# Editing a minibinder against Cas2

The binder covered a mostly helical surface of the CRISPR-associated protein Cas2 from unclassified Gammaproteobacteria. Together with a strand and a loop, the helices presented a hydrophobic patch accompanied by glutamates and glutamines. All structures and binding effects described here were computed rather than measured.

Target sequence: MKYAVVINLDYSSHPQALLGRLWQDIKHGMEEAGFARDGRCFTIQLPREQACALARSVMEQLAAQSEYHAHHIHSYLKDFYGYDVSATTNLLVAPLDGIVVRQERED

Starting binder, 65 residues: MSEEQERALRRLMEEALRRGMSAQEVLERMERIAGSDSDPDGFARLYMRYLELRRERLAAEAAAQ

Structure prediction before any mutation:
């Protein structure tokens, strides 16, 4: 089972320097816990409930740091949600083979 | 989580630290032991504890180099 967790910070409401540092800490904490990252999407080979509990625990560990204030780290988040990867459809399927743009010869 | 499952997870964590198992292998084995257990918070707590111990061990090894 593969599960994805998306984390987006609210850059419109907070200082960029603070959120930049928070994002680096989020990337490190999630990757150390075993998530693979693609942009703001973190995936892991765990069932839904375990993946969610782990992601929340990473964020709680970060929240304990004095710079982020333990009670308010969620105020920096725009999105924090998950989904089952098997419930997604990849719409970036490669272009159909055999589509050929033919250039005409000059006469 | 049952006491037997918790003991099995703790033994796995000790083995993982001793042998230097990859994070993917540790997670796979922990997930199999926990199964569809309704205690995902207990699972996450034990795994986060394992990560803390792993960091401490790696730091101690680096200091000894």
């Amino acid at each position: 089972m593969k599960y994805a967790v998306v984390i987006n910070l609210d850059y419109s409401s907070h200082p960029q320097a603070l959120l930049g540092r928070l994002w680096q800490d989020i990337k490190h904490g999630m990757e150390e816990a075993g998530f693979a990252r693609d942009g703001r999407c973190f995936t892991i080979q765990l069932p839904r409930e375990q993946a969610c509990a782990l992601a929340r625990s990473v964020m709680e560990q970060l929240a304990a740091q004095s710079e982020y204030h333990a009670h308010h780290i969620h105020s920096y988040l725009k999105d924090f949600y998950g989904y089952d990867v098997s419930a997604t459809t990849n719409l970036l399927v490669a272009p159909l083979d055999g589509i050929v743009v033919r250039q005409e010869r000059e006469d | 989580m049952s006491e037997e499952q918790e003991r099995a997870l703790r033994r796995l964590m000790e083995e993982a630290l001793r042998r230097g198992m990859s994070a993917q292998e540790v997670l796979e084995r922990m997930e199999r032991i926990a199964g569809s257990d309704s205690d995902p918070d207990g699972f996450a707590r034990l795994y986060m504890r394992y990560l803390e111990l792993r960091r401490e061990r790696l730091a101690a090894e680096a200091a000894a180099q």

From binder helix 2, Leu27 touched target Ile44, and Glu31 lay against target Leu46 and Pro47. Binder helix 3 supplied most of the interface. It ran from Pro40, beside target Glu49 and Gln50, through the largely nonpolar Phe43, Ala44, Tyr47, Met48 and Leu51, to Arg55, which paired with target Glu32. Each mutant was made from, and compared with, the current lead, initially this starting binder. All edits refer to binder positions.

## 1. L27F

L27F put an aromatic ring in place of the helix 2 leucine that touched target Ile44. The mutant was predicted to bind worse and was dropped. Phe27 reached target Leu46 as well as Ile44, while binder Glu31 lost target Pro47. The rigid ring may have fitted this surface less well than leucine, despite its longer reach.

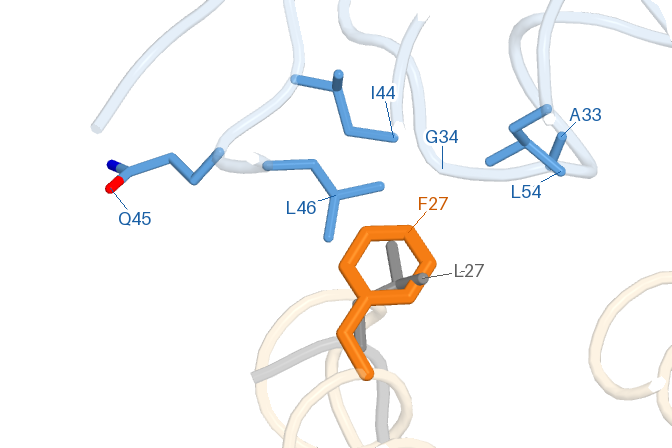
L27F near target Ile44, Leu46 and Leu54, with the old side chain gray, the new one orange and target residues blue. Dashes in these pictures mark polar contacts in a single prediction; the discussion ignores those that don't recur across predictions.

## 2. S36E

S36E added a negative charge at a loop serine that had no lasting contact with Cas2. It outperformed the starting binder in silico and became the current lead. Glu36 did not engage the target either, but binder Leu27 gained target Leu46 and binder Glu31 lost target Pro47. The loop may have changed how helix 2 settled, though the contacts gave no direct explanation.

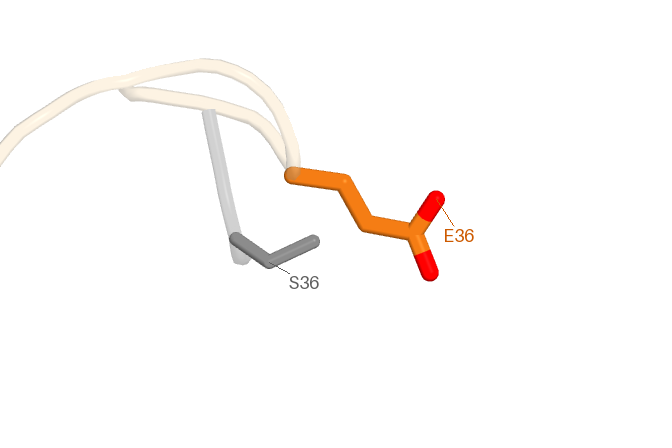
S36E, with the old binder laid onto the new pose and no target residue near enough to draw.

## 3. P40A

P40A replaced the proline early in helix 3, which rested against target Glu49 and Gln50. The edit was computed to be favorable and joined S36E in the current lead. Ala40 kept the same neighbors, although a salt bridge between binder Asp41 and target Arg56 disappeared. Alanine restores a backbone NH and removes a constraining ring, which may have let the helix sit more comfortably.

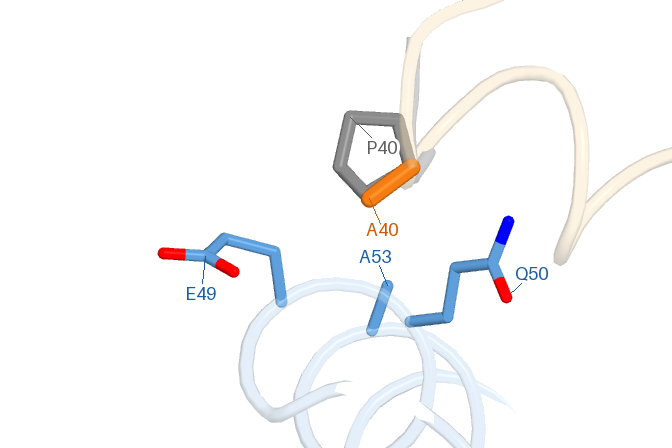
P40A beside target Glu49, Gln50 and Ala53.

## 4. A23K

A23K placed a long, positive side chain in helix 2, where alanine had only grazed target Gly34. Predicted binding was far worse, and the alanine stayed. Lys23 lay against Gly34 and hydrogen-bonded to the backbone of target Glu31. Confining a flexible lysine and stripping water from its charge may have cost more than these contacts returned.

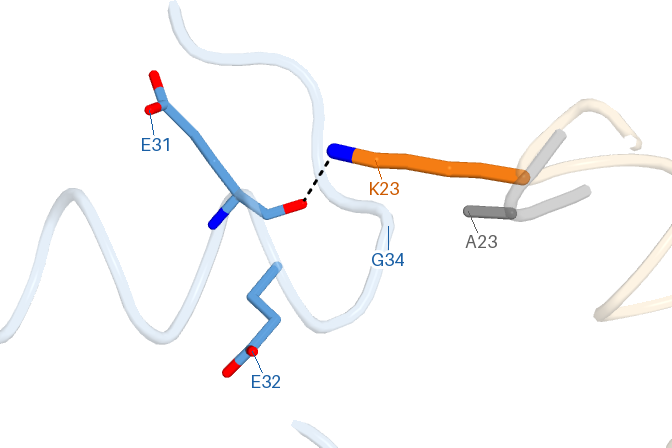
A23K near target Glu31, Glu32 and Gly34.

## 5. Q24N

Q24N shortened a helix 2 glutamine that hydrogen-bonded to the backbone of target Gln45. This mutant underperformed in silico and was set aside. Asn24 only brushed Gln45, without the bond. Asparagine carries the same amide on a chain one methylene shorter, so it probably lacked the reach.

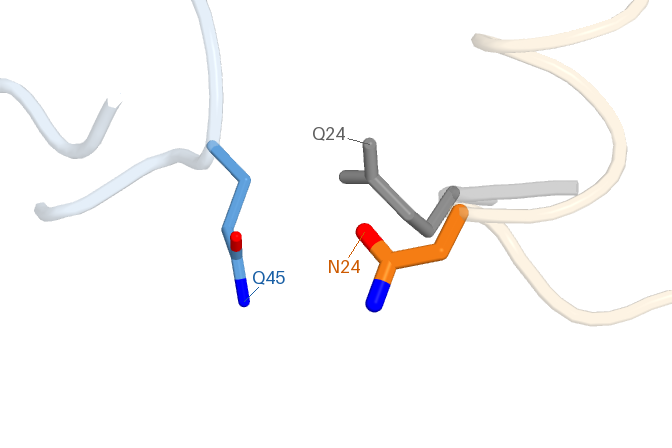
Q24N next to target Gln45.

## 6. Q24W and A40N

Q24W replaced the glutamine bonded to the backbone of target Gln45, and A40N replaced the alanine against target Glu49 and Gln50. The pair was computed to be highly unfavorable and was discarded. The binder could not be placed reliably on Cas2, so its new contacts were unknown. Either the bulky indole or the added polar amide could have disrupted the fit.

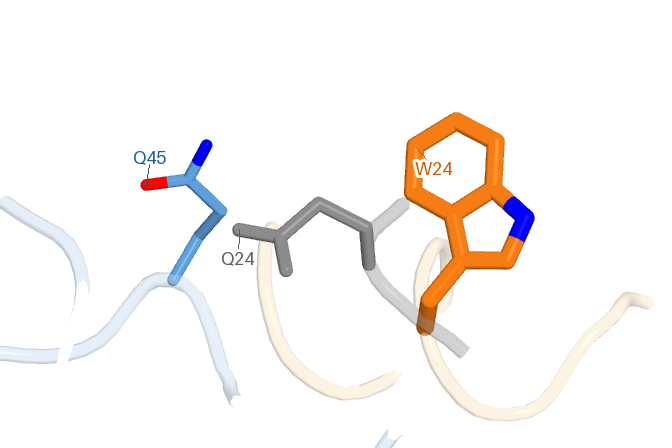
Q24W near target Gln45, with the mutant laid onto the earlier design's pose.

## 7. L12Y

L12Y changed a helix 1 leucine that made no consistent contact with the target. The mutant was predicted to bind much worse, so leucine was retained. Tyr12 also stayed off the target, while binder Glu31 gained contact with target Leu46 and Pro47, and binder Ser38 hydrogen-bonded to target Gln50. These gains did not explain the result; tyrosine may have disturbed the packing of the binder's own helices.

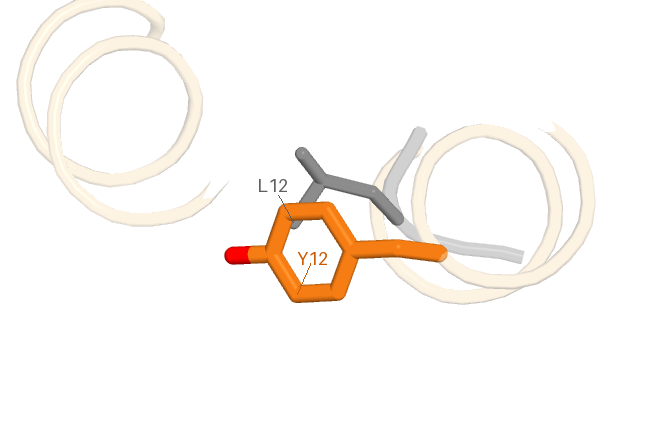
L12Y, with the old binder laid onto the new pose and no target residue close enough to show.

## 8. E31S and G35T

E31S shortened the helix 2 glutamate, which in the current lead hydrogen-bonded to target Gln50, and G35T replaced a loop glycine with no regular target partner. Together they were predicted to bind better, and both were carried forward.

Ser31 hydrogen-bonded to target Gln50 through its side chain and its backbone, and the backbone of binder Ala34 joined in. Thr35 made no stable contact, while binder Asp37 came against target Glu49 despite their like charges. The small serine plausibly let the backbone approach the Gln50 amide, which can both donate and accept hydrogen bonds, but neither edit was tested alone.

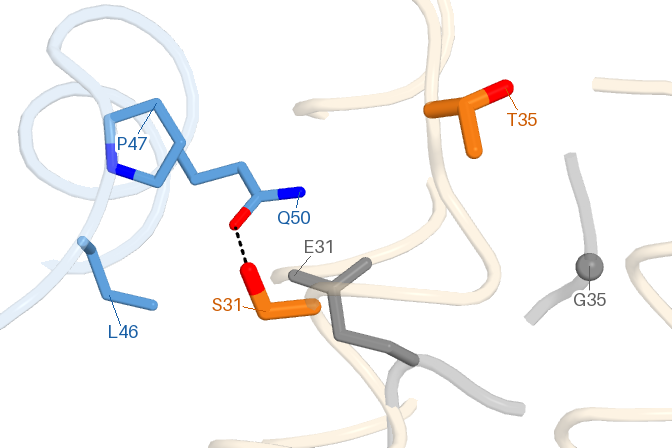
E31S and G35T with target Leu46, Pro47 and Gln50.

## 9. M48L

M48L exchanged the helix 3 methionine that nestled among target Leu54, Ser57, Val58 and Gln61. The edit was computed to be unfavorable and was not kept. Leu48 touched the same residues, and binder Ala44 gained target Leu54, so no lost contact accounted for the outcome. Flexible, unbranched methionine may have followed the target helix more closely.

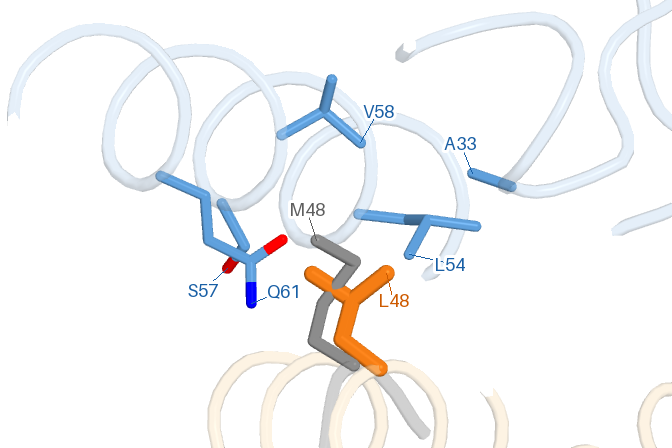
M48L among target Leu54, Ser57, Val58 and Gln61.

## 10. L27M and A34E

L27M altered the leucine against target Ile44 and Leu46, while A34E altered the loop alanine whose backbone bonded to target Gln50. In silico the mutant underperformed, leaving the current lead in place. Met27 kept only Leu46, and neither Glu34 nor binder Ser31 bonded to Gln50, though binder Gln24 gained a bond to the backbone of target Gln45. Loosening around Gln50 was a plausible cause, but could not be assigned to either edit.

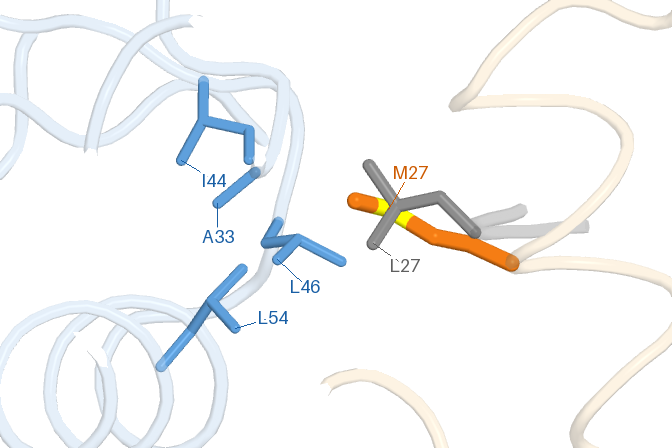
L27M with target Ala33, Ile44, Leu46 and Leu54.

## 11. E52P

E52P put proline into helix 3 at a glutamate with no persistent target contact. It was predicted to bind worse and was rejected. Pro52 likewise had no target partner, and binder Ser31 lost its hydrogen bonds to target Gln50. Proline in mid-helix interrupts backbone hydrogen bonding, so it may have bent the main interface helix.

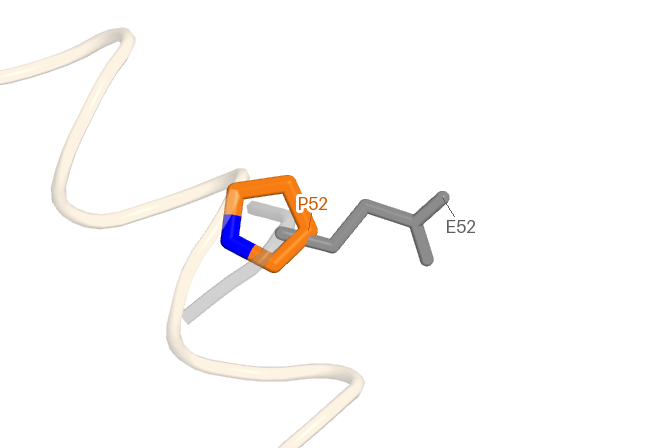
E52P, with no target residue close enough to be drawn.

## 12. E3P

E3P introduced proline near the start of helix 1, where the glutamate had not engaged Cas2. The mutant underperformed by a wide margin in silico and was dropped. Pro3 made no lasting target contact, yet binder Ser31 lost its side-chain bond to target Gln50. An indirect effect on the fold was possible, but the contacts left the size of the loss unexplained.

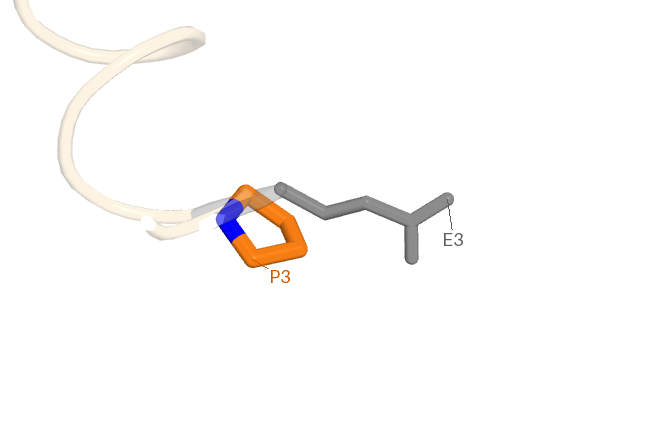
E3P, with no target residue within drawing range.

## 13. A34D

A34D gave a negative charge to the loop position whose backbone bonded to target Gln50. The change was computed to be unfavorable, and alanine remained. Asp34 had no stable target contact, and binder Ser31 also let go of Gln50. Binder Asp37 no longer held its charge close to target Glu49, but that did not compensate. Aspartate may have reshaped this already acidic stretch of the binder.

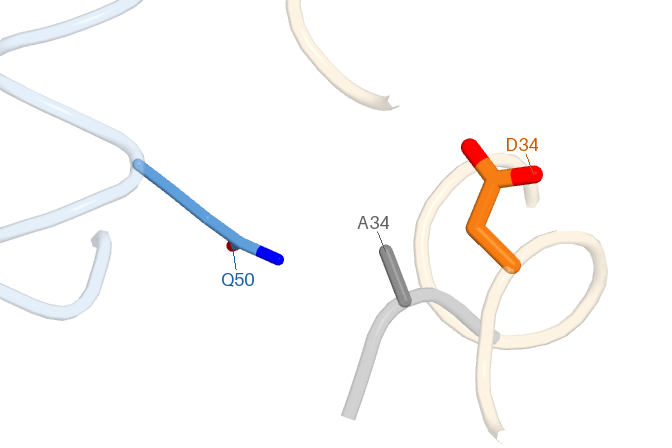
A34D near target Gln50.

## 14. D37E and F43Y

D37E lengthened the acidic side chain beside target Glu49, and F43Y added a hydroxyl to the ring lying on target Leu46 and Gln50. The mutant was predicted to bind far worse, and neither edit was kept. Both residues retained their partners, with Glu37 still near a like charge. Binder Leu51 gained target Glu32, but binder Ser31 lost its bonds to Gln50. Either charge repulsion or crowding by the hydroxyl could have been responsible.

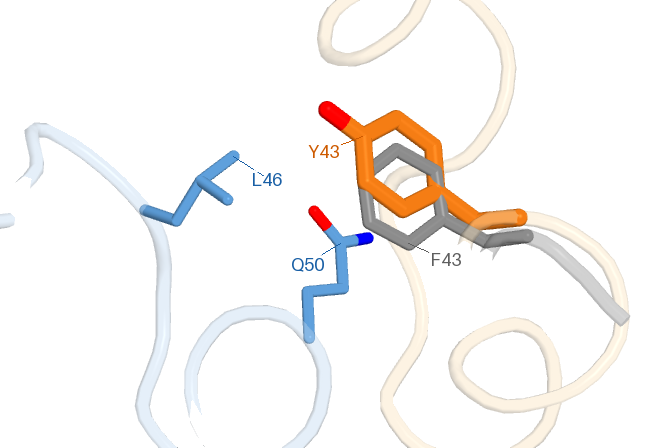
F43Y against target Leu46 and Gln50.

## 15. L27M

L27M, this time alone, replaced the leucine touching target Ile44 and Leu46. It was computed to be strongly unfavorable and was set aside. Met27 kept both partners, but binder Ser31 and Ala34 lost their hydrogen bonds to target Gln50, which bonded to binder Ser38 instead. Methionine may have shifted helix 2 and the following loop. Why the predicted penalty was milder alongside A34E remained unclear.

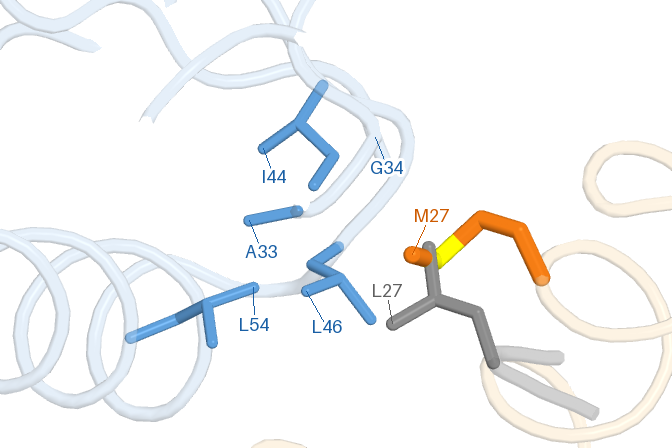
L27M near target Ala33, Gly34, Ile44, Leu46 and Leu54.

## 16. R55F

R55F removed the helix 3 arginine that lay against target Glu32 and formed a salt bridge with it. The mutant heavily underperformed in silico, so arginine stayed. Phe55 found no consistent partner, binder Ser31 lost its side-chain bond to target Gln50, and the charge of binder Asp37 moved away from target Glu49. The missing salt bridge was the likeliest cause, since a neutral ring cannot pair with a carboxylate as arginine does.

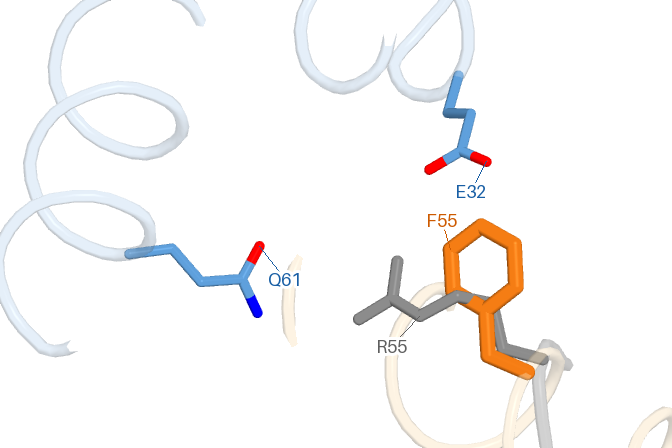
R55F with target Glu32 and Gln61.

## 17. A40T and L51F

A40T enlarged the alanine beside target Glu49 and Gln50, and L51F enlarged the leucine resting on target Ala33. Binding was predicted to be much worse, and both were discarded. No dependable arrangement of the complex emerged, so contacts could not be read. Extra bulk at either site might have held helix 3 off the target.

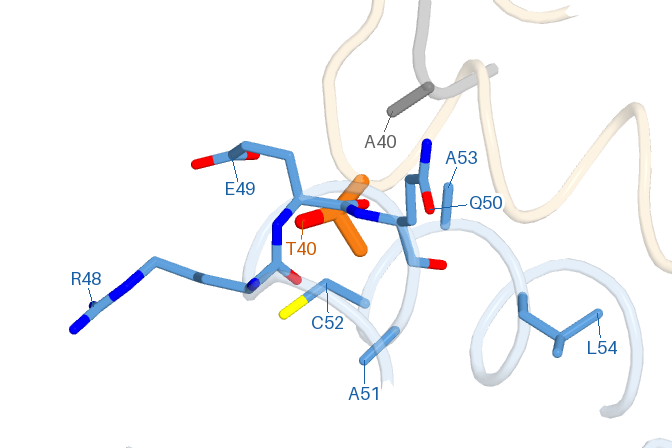
A40T near target Glu49, Gln50 and Ala53, with the mutant laid onto the earlier design's pose.

## 18. A44V

A44V added branching at the helix 3 alanine facing target Ala53. The edit was computed to be very unfavorable and was not adopted. Val44 reached target Leu54 as well, binder Leu27 gained target Gly34, and the charge of binder Asp37 drew away from target Glu49. Target Gln50 bonded to the backbone of binder Thr35 and released binder Ser31. These scattered changes suggested that valine had wedged the binder into a different position.

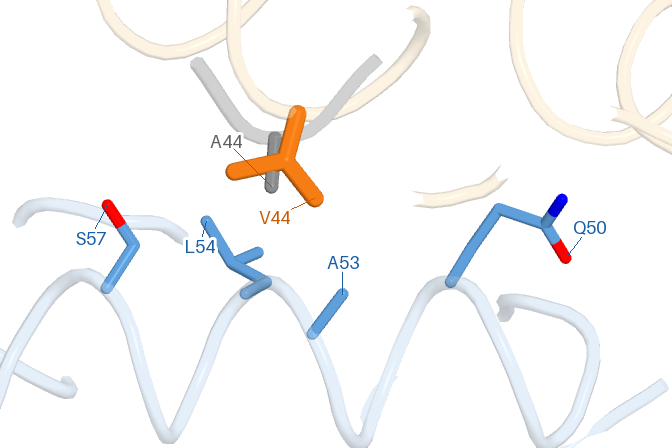
A44V among target Gln50, Ala53, Leu54 and Ser57.

## 19. A34F

A34F placed an aromatic ring on the loop residue whose backbone bonded to target Gln50. The mutant greatly underperformed the current lead in silico and was dropped. Phe34 merely skimmed Gln50, without the backbone bond, and binder Ser31 lost its side-chain bond to it. As with aspartate, a larger side chain seemed to prevent the loop's close approach.

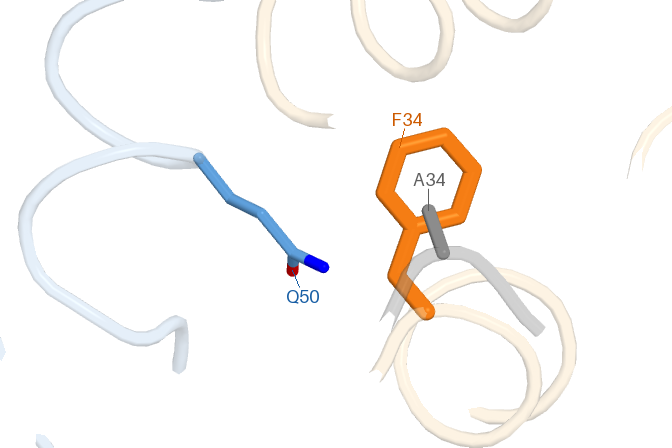
A34F beside target Gln50.

## The final design

The best design was mutant 8, carrying E31S, G35T, S36E and P40A. It was predicted to bind far better than the starting binder, and its interface was modelled with confidence.

Final sequence: MSEEQERALRRLMEEALRRGMSAQEVLERMSRIATEDSDADGFARLYMRYLELRRERLAAEAAAQ

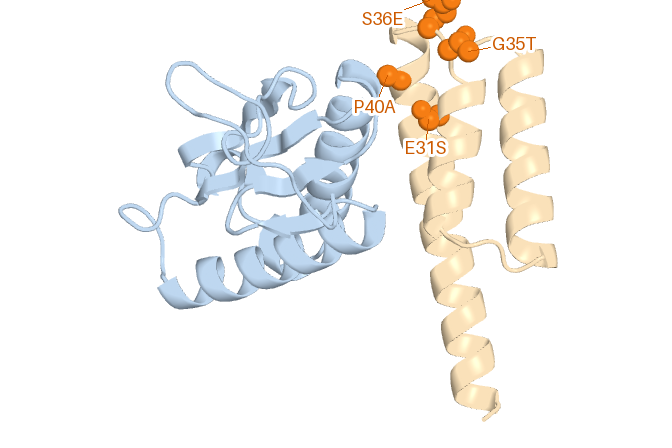
The final complex, with the target pale blue, the binder pale orange and side chains that differ from the start as orange spheres.

## What this surface wants from a binder

The predictions favored a closely fitted nonpolar face. Binder Leu27 covered target Ile44 and Leu46, and was preferred to phenylalanine or methionine. Binder Met48 spanned target Leu54, Ser57, Val58 and Gln61, and was preferred to leucine. Binder Phe43 on target Leu46 and Gln50, Tyr47 on target Ala33 and Leu54, and Leu51 on target Ala33 completed the face, though none was edited alone. Small side chains suited binder positions 40 and 44, where alanine outperformed proline and valine, respectively, in silico.

Among polar contacts, the predictions favored binder Arg55 paired with target Glu32, and glutamine at binder position 24, long enough to reach the backbone of target Gln45, although that bond was not a steady feature of the final model. They also favored the design in which binder Ser31 and the Ala34 backbone held target Gln50. Most later mutants lost part of this arrangement, even when edited far away, so its loss may have been a symptom as much as a cause.

The predictions argued against larger side chains at binder positions 34 and 44, lysine at 23, tyrosine at 12, and proline at 3 or 52. Added contacts often accompanied worse predicted binding, while S36E helped without a target contact of its own, suggesting that the seating of the whole binder mattered more than the reach of any one side chain.